A nanobody against a PepSY domain-containing protein from Methyloceanibacter

A phenylalanine in a greasy helix near the N-terminus is the most distinctive residue of this site on the PepSY domain-containing protein from Methyloceanibacter. Much of the surrounding surface is acidic. The binder is a 125-residue nanobody, numbered sequentially along its chain rather than by an antibody scheme. All structures and binding outcomes here come from computer prediction, not from measurement.

Target sequence: MRILITAFALMFAMTTASFATDEALTEEQVEGVQTAIKAMGCTVEDTDIEMEKSGYEAEDVVCEDDVQYDVYLDKDFKVTNKVKED

Starting nanobody: QVQLQESGGGTVQPGGSLKLSCSAAPESGYIIHKMGWFRQAPGQEREFVAGIKWKNGKTYYADSVKGRFTISRDNAMNAVYLQMNSVKAEDTAVYYCAATLINLALRRALIGPYWGQGTQVTVSS

Backbone model:
Amino acid sequence: MRILITAFALMFAMTTASFATDEALTEEQVEGVQTAIKAMGCTVEDTDIEMEKSGYEAEDVVCEDDVQYDVYLDKDFKVTNKVKED
Amino acid sequence: QVQLQESGGGTVQPGGSLKLSCSAAPESGYIIHKMGWFRQAPGQEREFVAGIKWKNGKTYYADSVKGRFTISRDNAMNAVYLQMNSVKAEDTAVYYCAATLINLALRRALIGPYWGQGTQVTVSS
């Protein structure tokens, strides 16, 4: 059975140890995700990169044929899941 | 960095309709990235309901509400609305408005979402 999980929903999940914070992602975090997305042959805007409990999410990732994906990465910037949008 | 205020909760009969509203007041230097709704019933984890990405207005829905709930927005007022139609007992929950922000100077997302205080929706006869 496949569970359809929208990428949007995962970005709002916070752990008990997390604080709501005024901190933005660091340049290193954004660059780490960008490097991984580029290695997939895809592109993503910096503002579409967000932190989540298990690592990072890159939204509206554009790959070949103008298909958009939500891409999930662990804290070491390794891709763990790729979900087609719509 | 943003105040969220929900309204519109209450009691509704099964099959009825209800509209929730949430307004956002981001501080100077920040813009809204996403806004949406989550809900939490007693003894359950908070779950996604619907959301809008502010950049392009694209909408997203949990499978459990597709076809019954509609999310919409008012860009000028920084507001998001959830129209709940054909409500079921399973829709009973506290509904939370949520938002994520972008730091304009850095052009990077902030860590973690901001939450409203929640509004109760009760579906009962």

That phenylalanine is the target's F12, and in the starting model the nanobody surrounds it with F38, A98, T100, P113 and W115. Lysines from CDR1 and CDR2 meet the target's carboxylates, while CDR3 runs along the target loop from T21 to T26. Each trial mutates the nanobody, starting from the best design so far, and is compared with that design.

Trial 1 changes K to L at position 34 in CDR1 and I to T at position 102 in CDR3. Predicted binding is greatly reduced. K34 lies against the target's F8 and M11 and forms a salt bridge with its E59, while I102 touches target T47. Leucine keeps the hydrocarbon but gives up the charge, and threonine offers less nonpolar surface. Either could matter, and the variant has no reliable pose to tell us which.

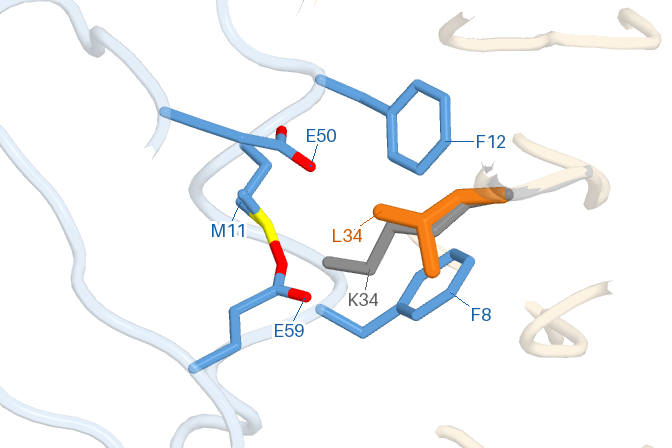
K to L at position 34, overlaid on the earlier pose near target F8, M11 and E59, with the old side chain gray, the new one orange and target residues blue. Only one of the repeated predictions is pictured each time, with dashes for its possible hydrogen bonds; the text counts only contacts that most of the models share.

Trial 2 changes L to M at position 110 in CDR3, and the nanobody is predicted to bind more tightly. The leucine rests on the target's D22 and A24; methionine keeps both and also reaches E23. A longer, unbranched side chain probably follows the contour of this loop more easily. M110 is carried forward.

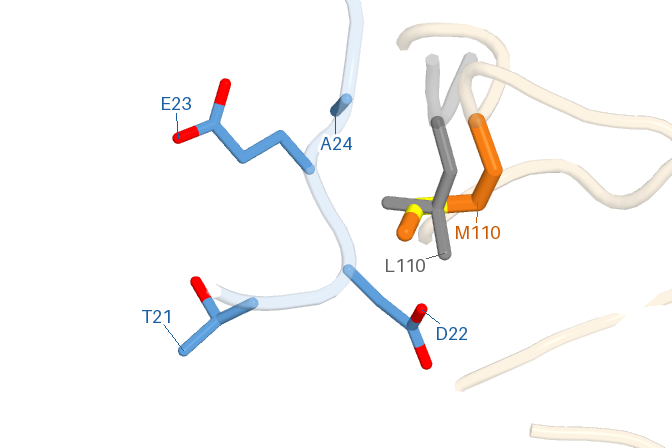
L to M at position 110, beside target D22, E23 and A24.

Trial 3 makes two CDR1 mutations, H to L at position 33 and K to G at position 34. Computed binding goes down sharply. H33 hydrogen-bonds to the target's E50, and in the best design so far K34 pairs with both E50 and E59 while leaning on F8. Neither replacement side chain can satisfy a carboxylate, and glycine may also loosen the backbone. The pair is discarded.

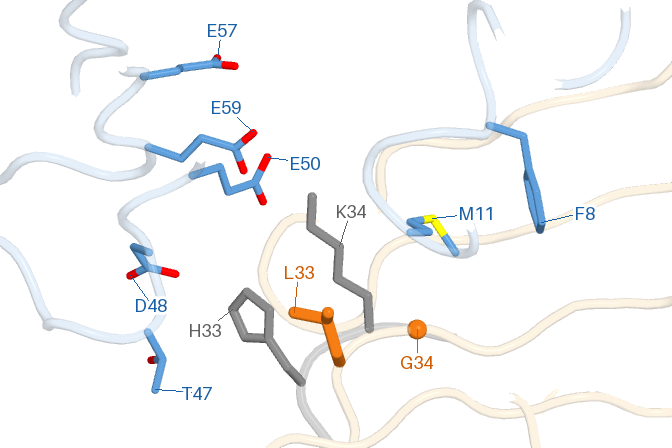
H to L at position 33 and K to G at position 34, with target F8, E50 and E59.

In trial 4, Y becomes Q at position 60 in CDR2, and the modelled interaction gets much weaker. The tyrosine has no consistent contact with the target at this stage, so the contacts do not explain the loss. The ring may help support the nanobody's own binding face, but that is a guess.

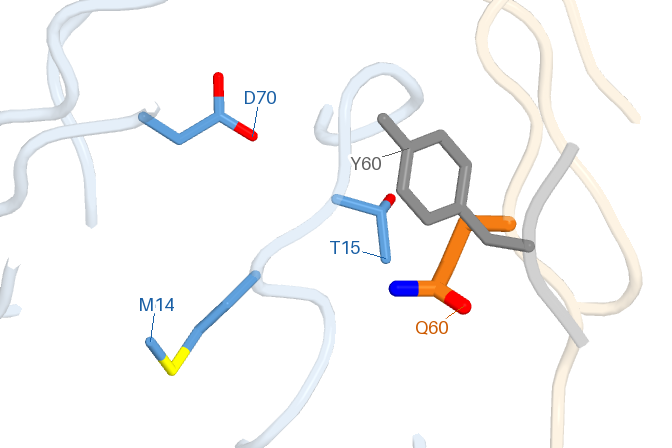
Y to Q at position 60, with target M14, T15 and D70.

Trial 5 changes A to V at position 109 in CDR3. Predicted binding is essentially unchanged. The main-chain hydrogen bond to the target's L25 survives, the valine adds contact with target T47 and E50, and the nanobody's I111 now touches L25. There seems to be room for a larger side chain, but filling it brings no clear benefit, and alanine stays.

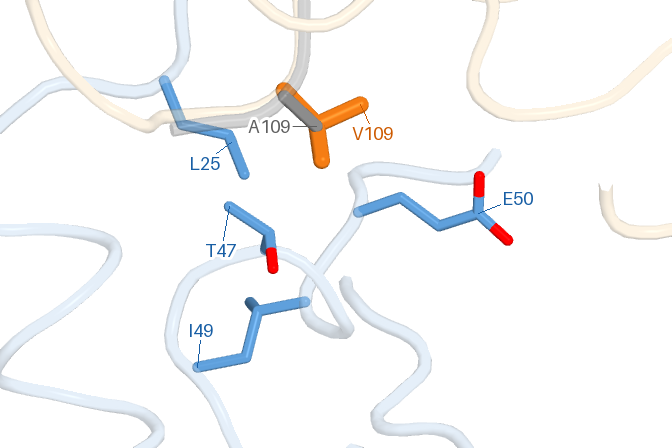
A to V at position 109, among target L25, T47 and E50.

Trial 6 combines G to R at position 36 in CDR1 with K to G at position 53 in CDR2. This is expected to reduce affinity severely. K53 sits in an acidic cluster, forming salt bridges with the target's D48, E59 and D60, and glycine cannot supply any of them. G36 only grazes target F8, but an arginine there may crowd the helix. Either mutation is a plausible cause.

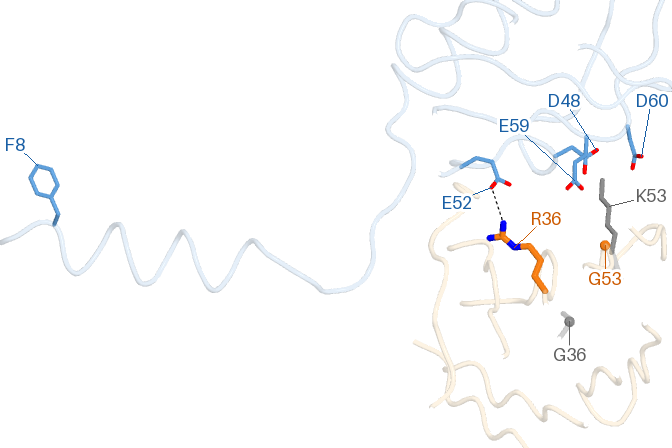
G to R at position 36 and K to G at position 53, with target F8, D48, E59 and D60.

With I to Y at position 111 in CDR3, trial 7 is predicted to bind far more weakly. The isoleucine makes a main-chain hydrogen bond to the target's E23 and fits against E23, A24 and M51. The tyrosine variant finds no convincing pose. I suspect the rigid ring is too bulky for this space and disturbs the backbone pairing.

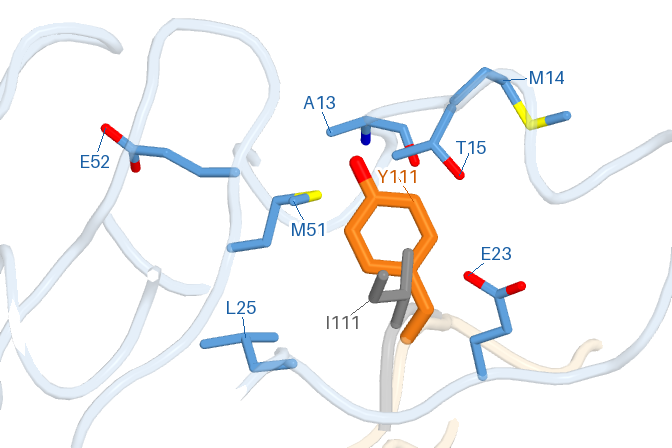
I to Y at position 111, overlaid on the earlier pose near target E23, L25 and M51.

Trial 8 changes M to L at position 35 in CDR1 and R to N at position 108 in CDR3. Predicted binding falls steeply. M35 hardly meets the target, just brushing F8. R108 stretches across the target's T26, E27 and V30 and hydrogen-bonds to the backbone of L25. Asparagine is probably too short to do the same, although the leucine could also upset packing within the nanobody.

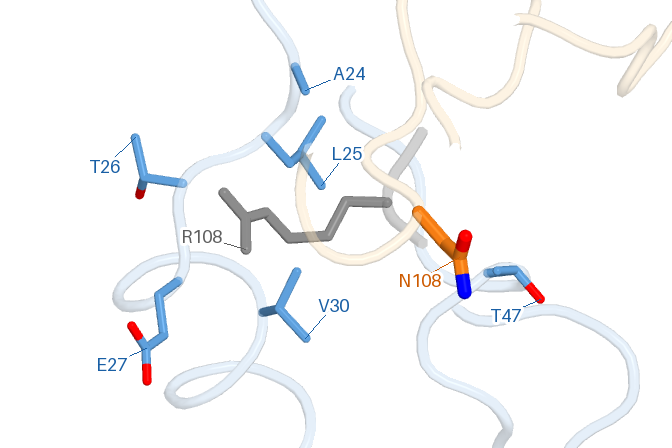
R to N at position 108, overlaid on the earlier pose near target L25, T26, E27 and V30.

Trial 9 makes two CDR2 mutations, K to E at position 53 and Y to E at position 60. The modelled interaction becomes far weaker. A negative charge replaces the lysine that paired with the target's D48, E59 and D60, so repulsion is likely. But losing Y60 was already very costly in trial 4, and we cannot assign the result to charge reversal alone.

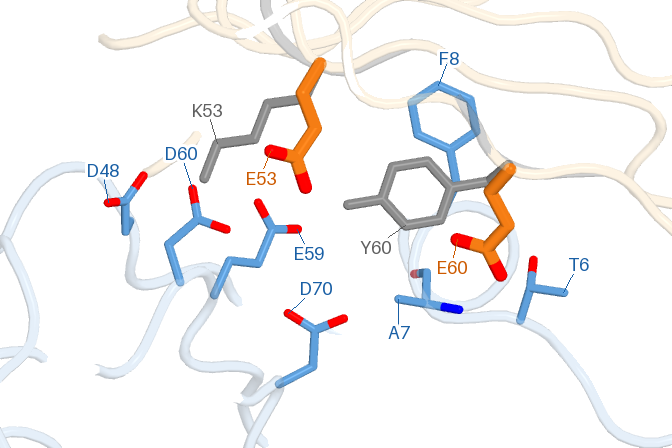
K to E at position 53 and Y to E at position 60, overlaid on the earlier pose near target F8, D48, E59 and D60.

Trial 10 takes K to S at position 34 and I to L at position 102, and computed binding goes a long way down. Serine has neither the length to lie along the target's F8 nor the charge to pair with E50 and E59. Leucine is a mild change, though it could alter the fit against target T47. Leucine, glycine and serine at 34 have all accompanied large losses, which suggests the lysine matters, but each came with another mutation.

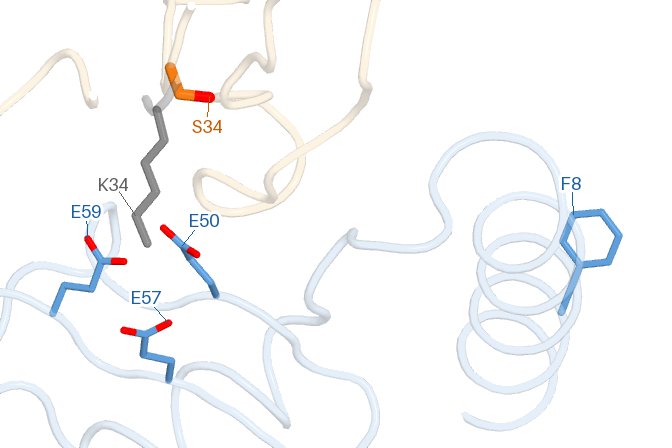
K to S at position 34, with target F8, E50 and E59.

Trial 11 pairs K to R at position 53 with M to N at position 110. The variant is predicted to bind much more weakly. Arginine retains the positive charge, but its broad, flat end may fit poorly among the target's D48, E59 and D60. Asparagine shortens the side chain lying along target D22, E23 and A24 and makes it polar. Keeping the charge at 53 is not enough to protect this combination.

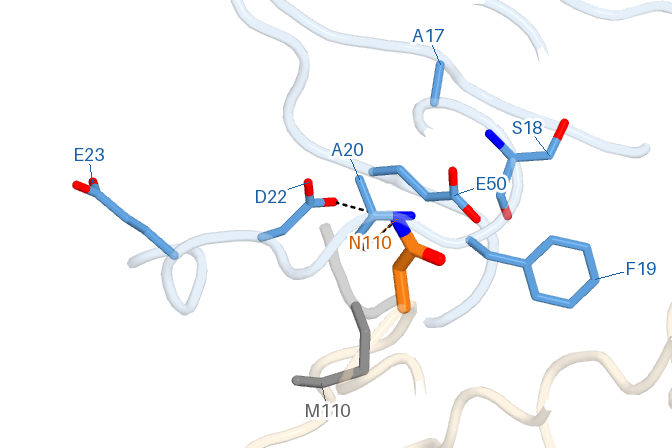
M to N at position 110, with target A20, D22 and E23.

In trial 12, G becomes S at position 51 in CDR2 and R becomes K at position 108. Predicted binding is again heavily reduced. G51 lies at the edge of contact with the target's F8, where even a small side chain might intrude. Lysine preserves the charge of R108 but may not reproduce its hydrogen bond to the target's L25 backbone or its coverage of T26, E27 and V30. The two effects cannot be separated.

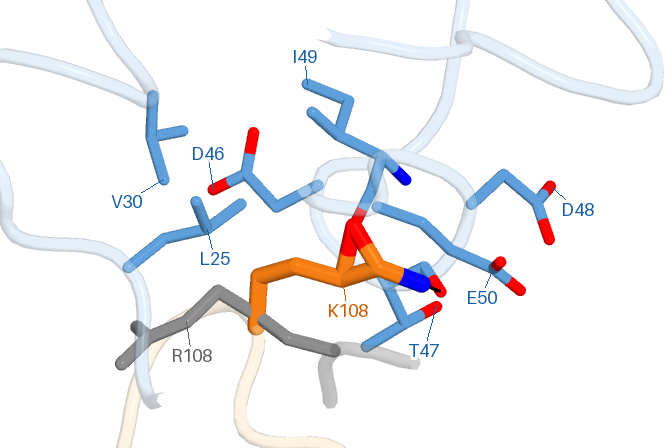
R to K at position 108, with target L25, V30 and T47.

Trial 13 changes N to V at position 56 in CDR2, which is expected to reduce affinity greatly. The asparagine only skims the target's D60, too little contact to account for this. Asparagine tolerates turn geometries that valine does not, so the mutation may distort the loop carrying the nanobody's K53 and K55.

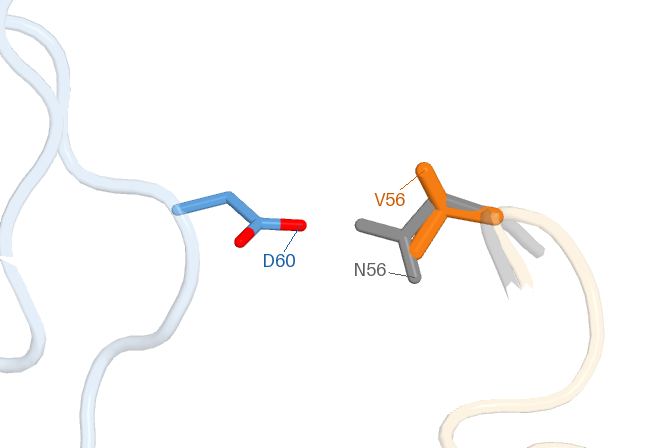
N to V at position 56, overlaid on the earlier pose near target D60.

Trial 14 makes two CDR3 mutations, R to N at position 107 and I to Q at position 111. Predicted binding is improved. R107 only brushes the target's D46 and T47, whereas asparagine settles against T47. Glutamine keeps the isoleucine's contacts, including the main-chain bond to target E23, and adds contact with L25 and a hydrogen bond to the backbone of A24. A slim side chain with a polar tip may suit this space where tyrosine did not, though the credit could be shared. A salt bridge from nanobody K58 to target E85 disappears, yet the pair becomes part of the best design so far.

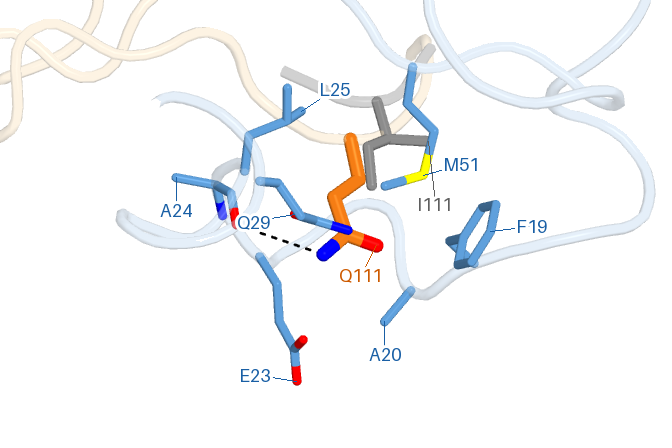
I to Q at position 111, among target E23, A24, L25 and M51.

Trial 15 changes M to I at position 110 and returns Q to I at position 111. The modelled interaction weakens drastically. The reversion removes the side chain that hydrogen-bonds to the target's A24 backbone, but earlier designs docked with I111. Suspicion therefore falls partly on position 110, where isoleucine, branched close to the backbone, may follow target D22 to A24 less well than leucine or methionine. M110 and Q111 stay.

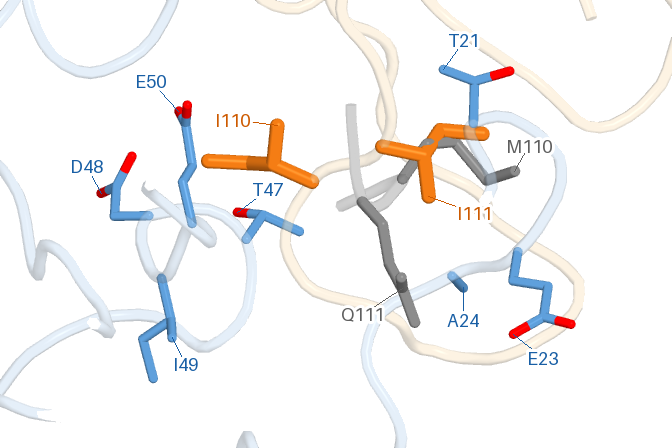
M to I at position 110 and Q to I at position 111, overlaid on the earlier pose near target T21, E23 and A24.

Trial 16 changes A to V at position 109 and G to R at position 112 in CDR3, and computed binding goes up. The glycine scarcely reaches the target's T21; arginine lies along A20, T21 and D22 and forms a salt bridge with D22. Valine keeps the main-chain bond to target L25 and touches M11 and T47. Elsewhere, nanobody K34 gains a hydrogen bond to the target's F8 backbone and T100 meets M11, while Y114 trades its bond to the target's T21 backbone for closer contact with D22. Valine alone made no clear difference in trial 5, so arginine is the likelier contributor, although the background has since changed. Both are carried forward.

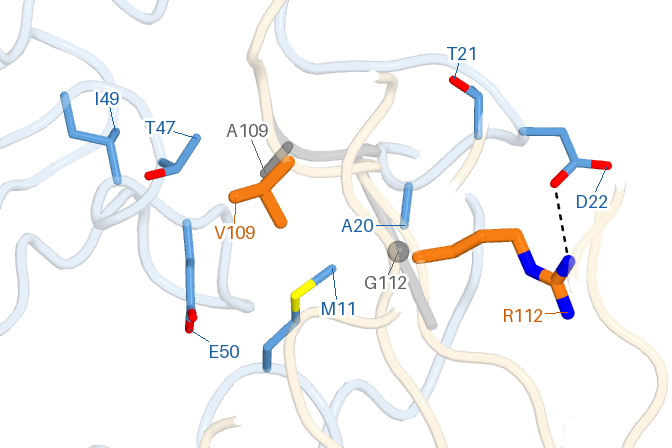
A to V at position 109 and G to R at position 112, with target M11, A20, T21, D22 and T47.

Trial 17 changes H to L at position 33 and N back to R at position 107. Predicted binding stays about level. Leucine replaces a hydrogen bond to the target's E50 with simple nonpolar contact, and residue 107 remains marginal to target D46 and T47. Nanobody K55 loses its salt bridge to target E45, and V109 its contact with M11. Unless the mutations offset each other, this points toward K34 as the cause in trial 3 and Q111 in trial 14. Neither mutation is kept.

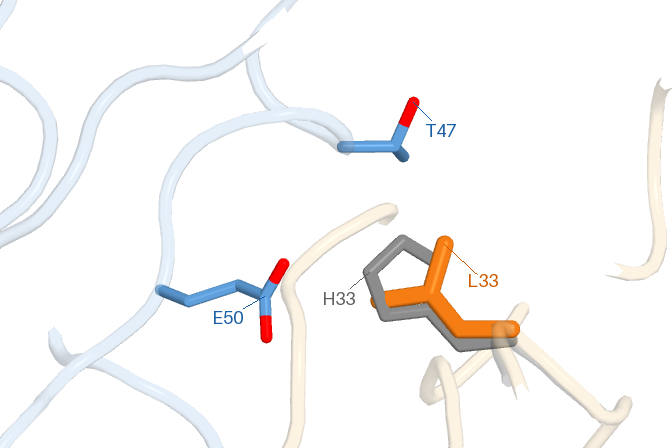
H to L at position 33, with target T47 and E50.

The best design overall is the one from trial 16, carrying N107, V109, M110, Q111 and R112, all in CDR3. It is predicted to bind far more tightly than the starting nanobody, and its modelled interface is a confident one.

Final nanobody: QVQLQESGGGTVQPGGSLKLSCSAAPESGYIIHKMGWFRQAPGQEREFVAGIKWKNGKTYYADSVKGRFTISRDNAMNAVYLQMNSVKAEDTAVYYCAATLINLALNRVMQRPYWGQGTQVTVSS

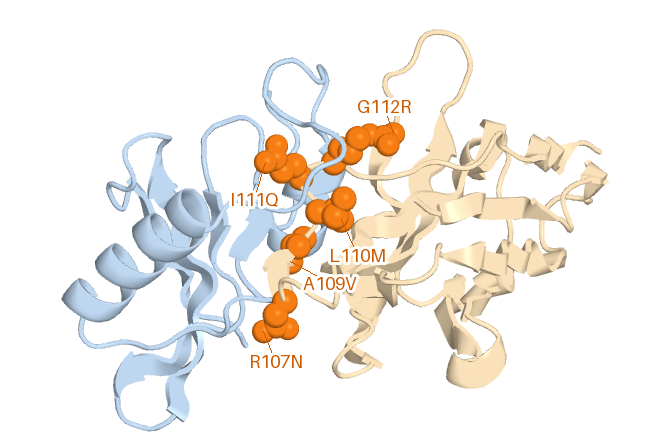
The whole final complex, with the target pale blue, the nanobody pale orange and side chains that differ from the start as orange spheres.

For this target, the predictions favor a nonpolar surface around the helical F8 and F12, supplied by nanobody F38, F48, A98, T100, P113 and W115, although none of these was varied. They favor lysines at 34, 53 and 55 facing the target's E45, D48, E50, E59 and D60. Along the target's loop from A20 to T26, they favor CDR3 backbone pairing at 109 and 111, supported by arginine at 108, a flexible methionine at 110, a slim hydrogen-bonding glutamine at 111 and an arginine at 112 to meet D22. Positions 33, 107 and 109 appear more forgiving.

The clearest things to avoid, because each was tested alone, are tyrosine at 111, valine at 56 and glutamine in place of Y60, which rests on the target's F8 in the final model. Paired mutations also argue, less firmly, against replacing K34, K53 or R108, even with another basic residue at the latter two, against asparagine or isoleucine at 110, and against adding side chains at G36 or G51. The predicted gains come from refining CDR3 along the target loop while leaving the lysines and their supporting residues in place.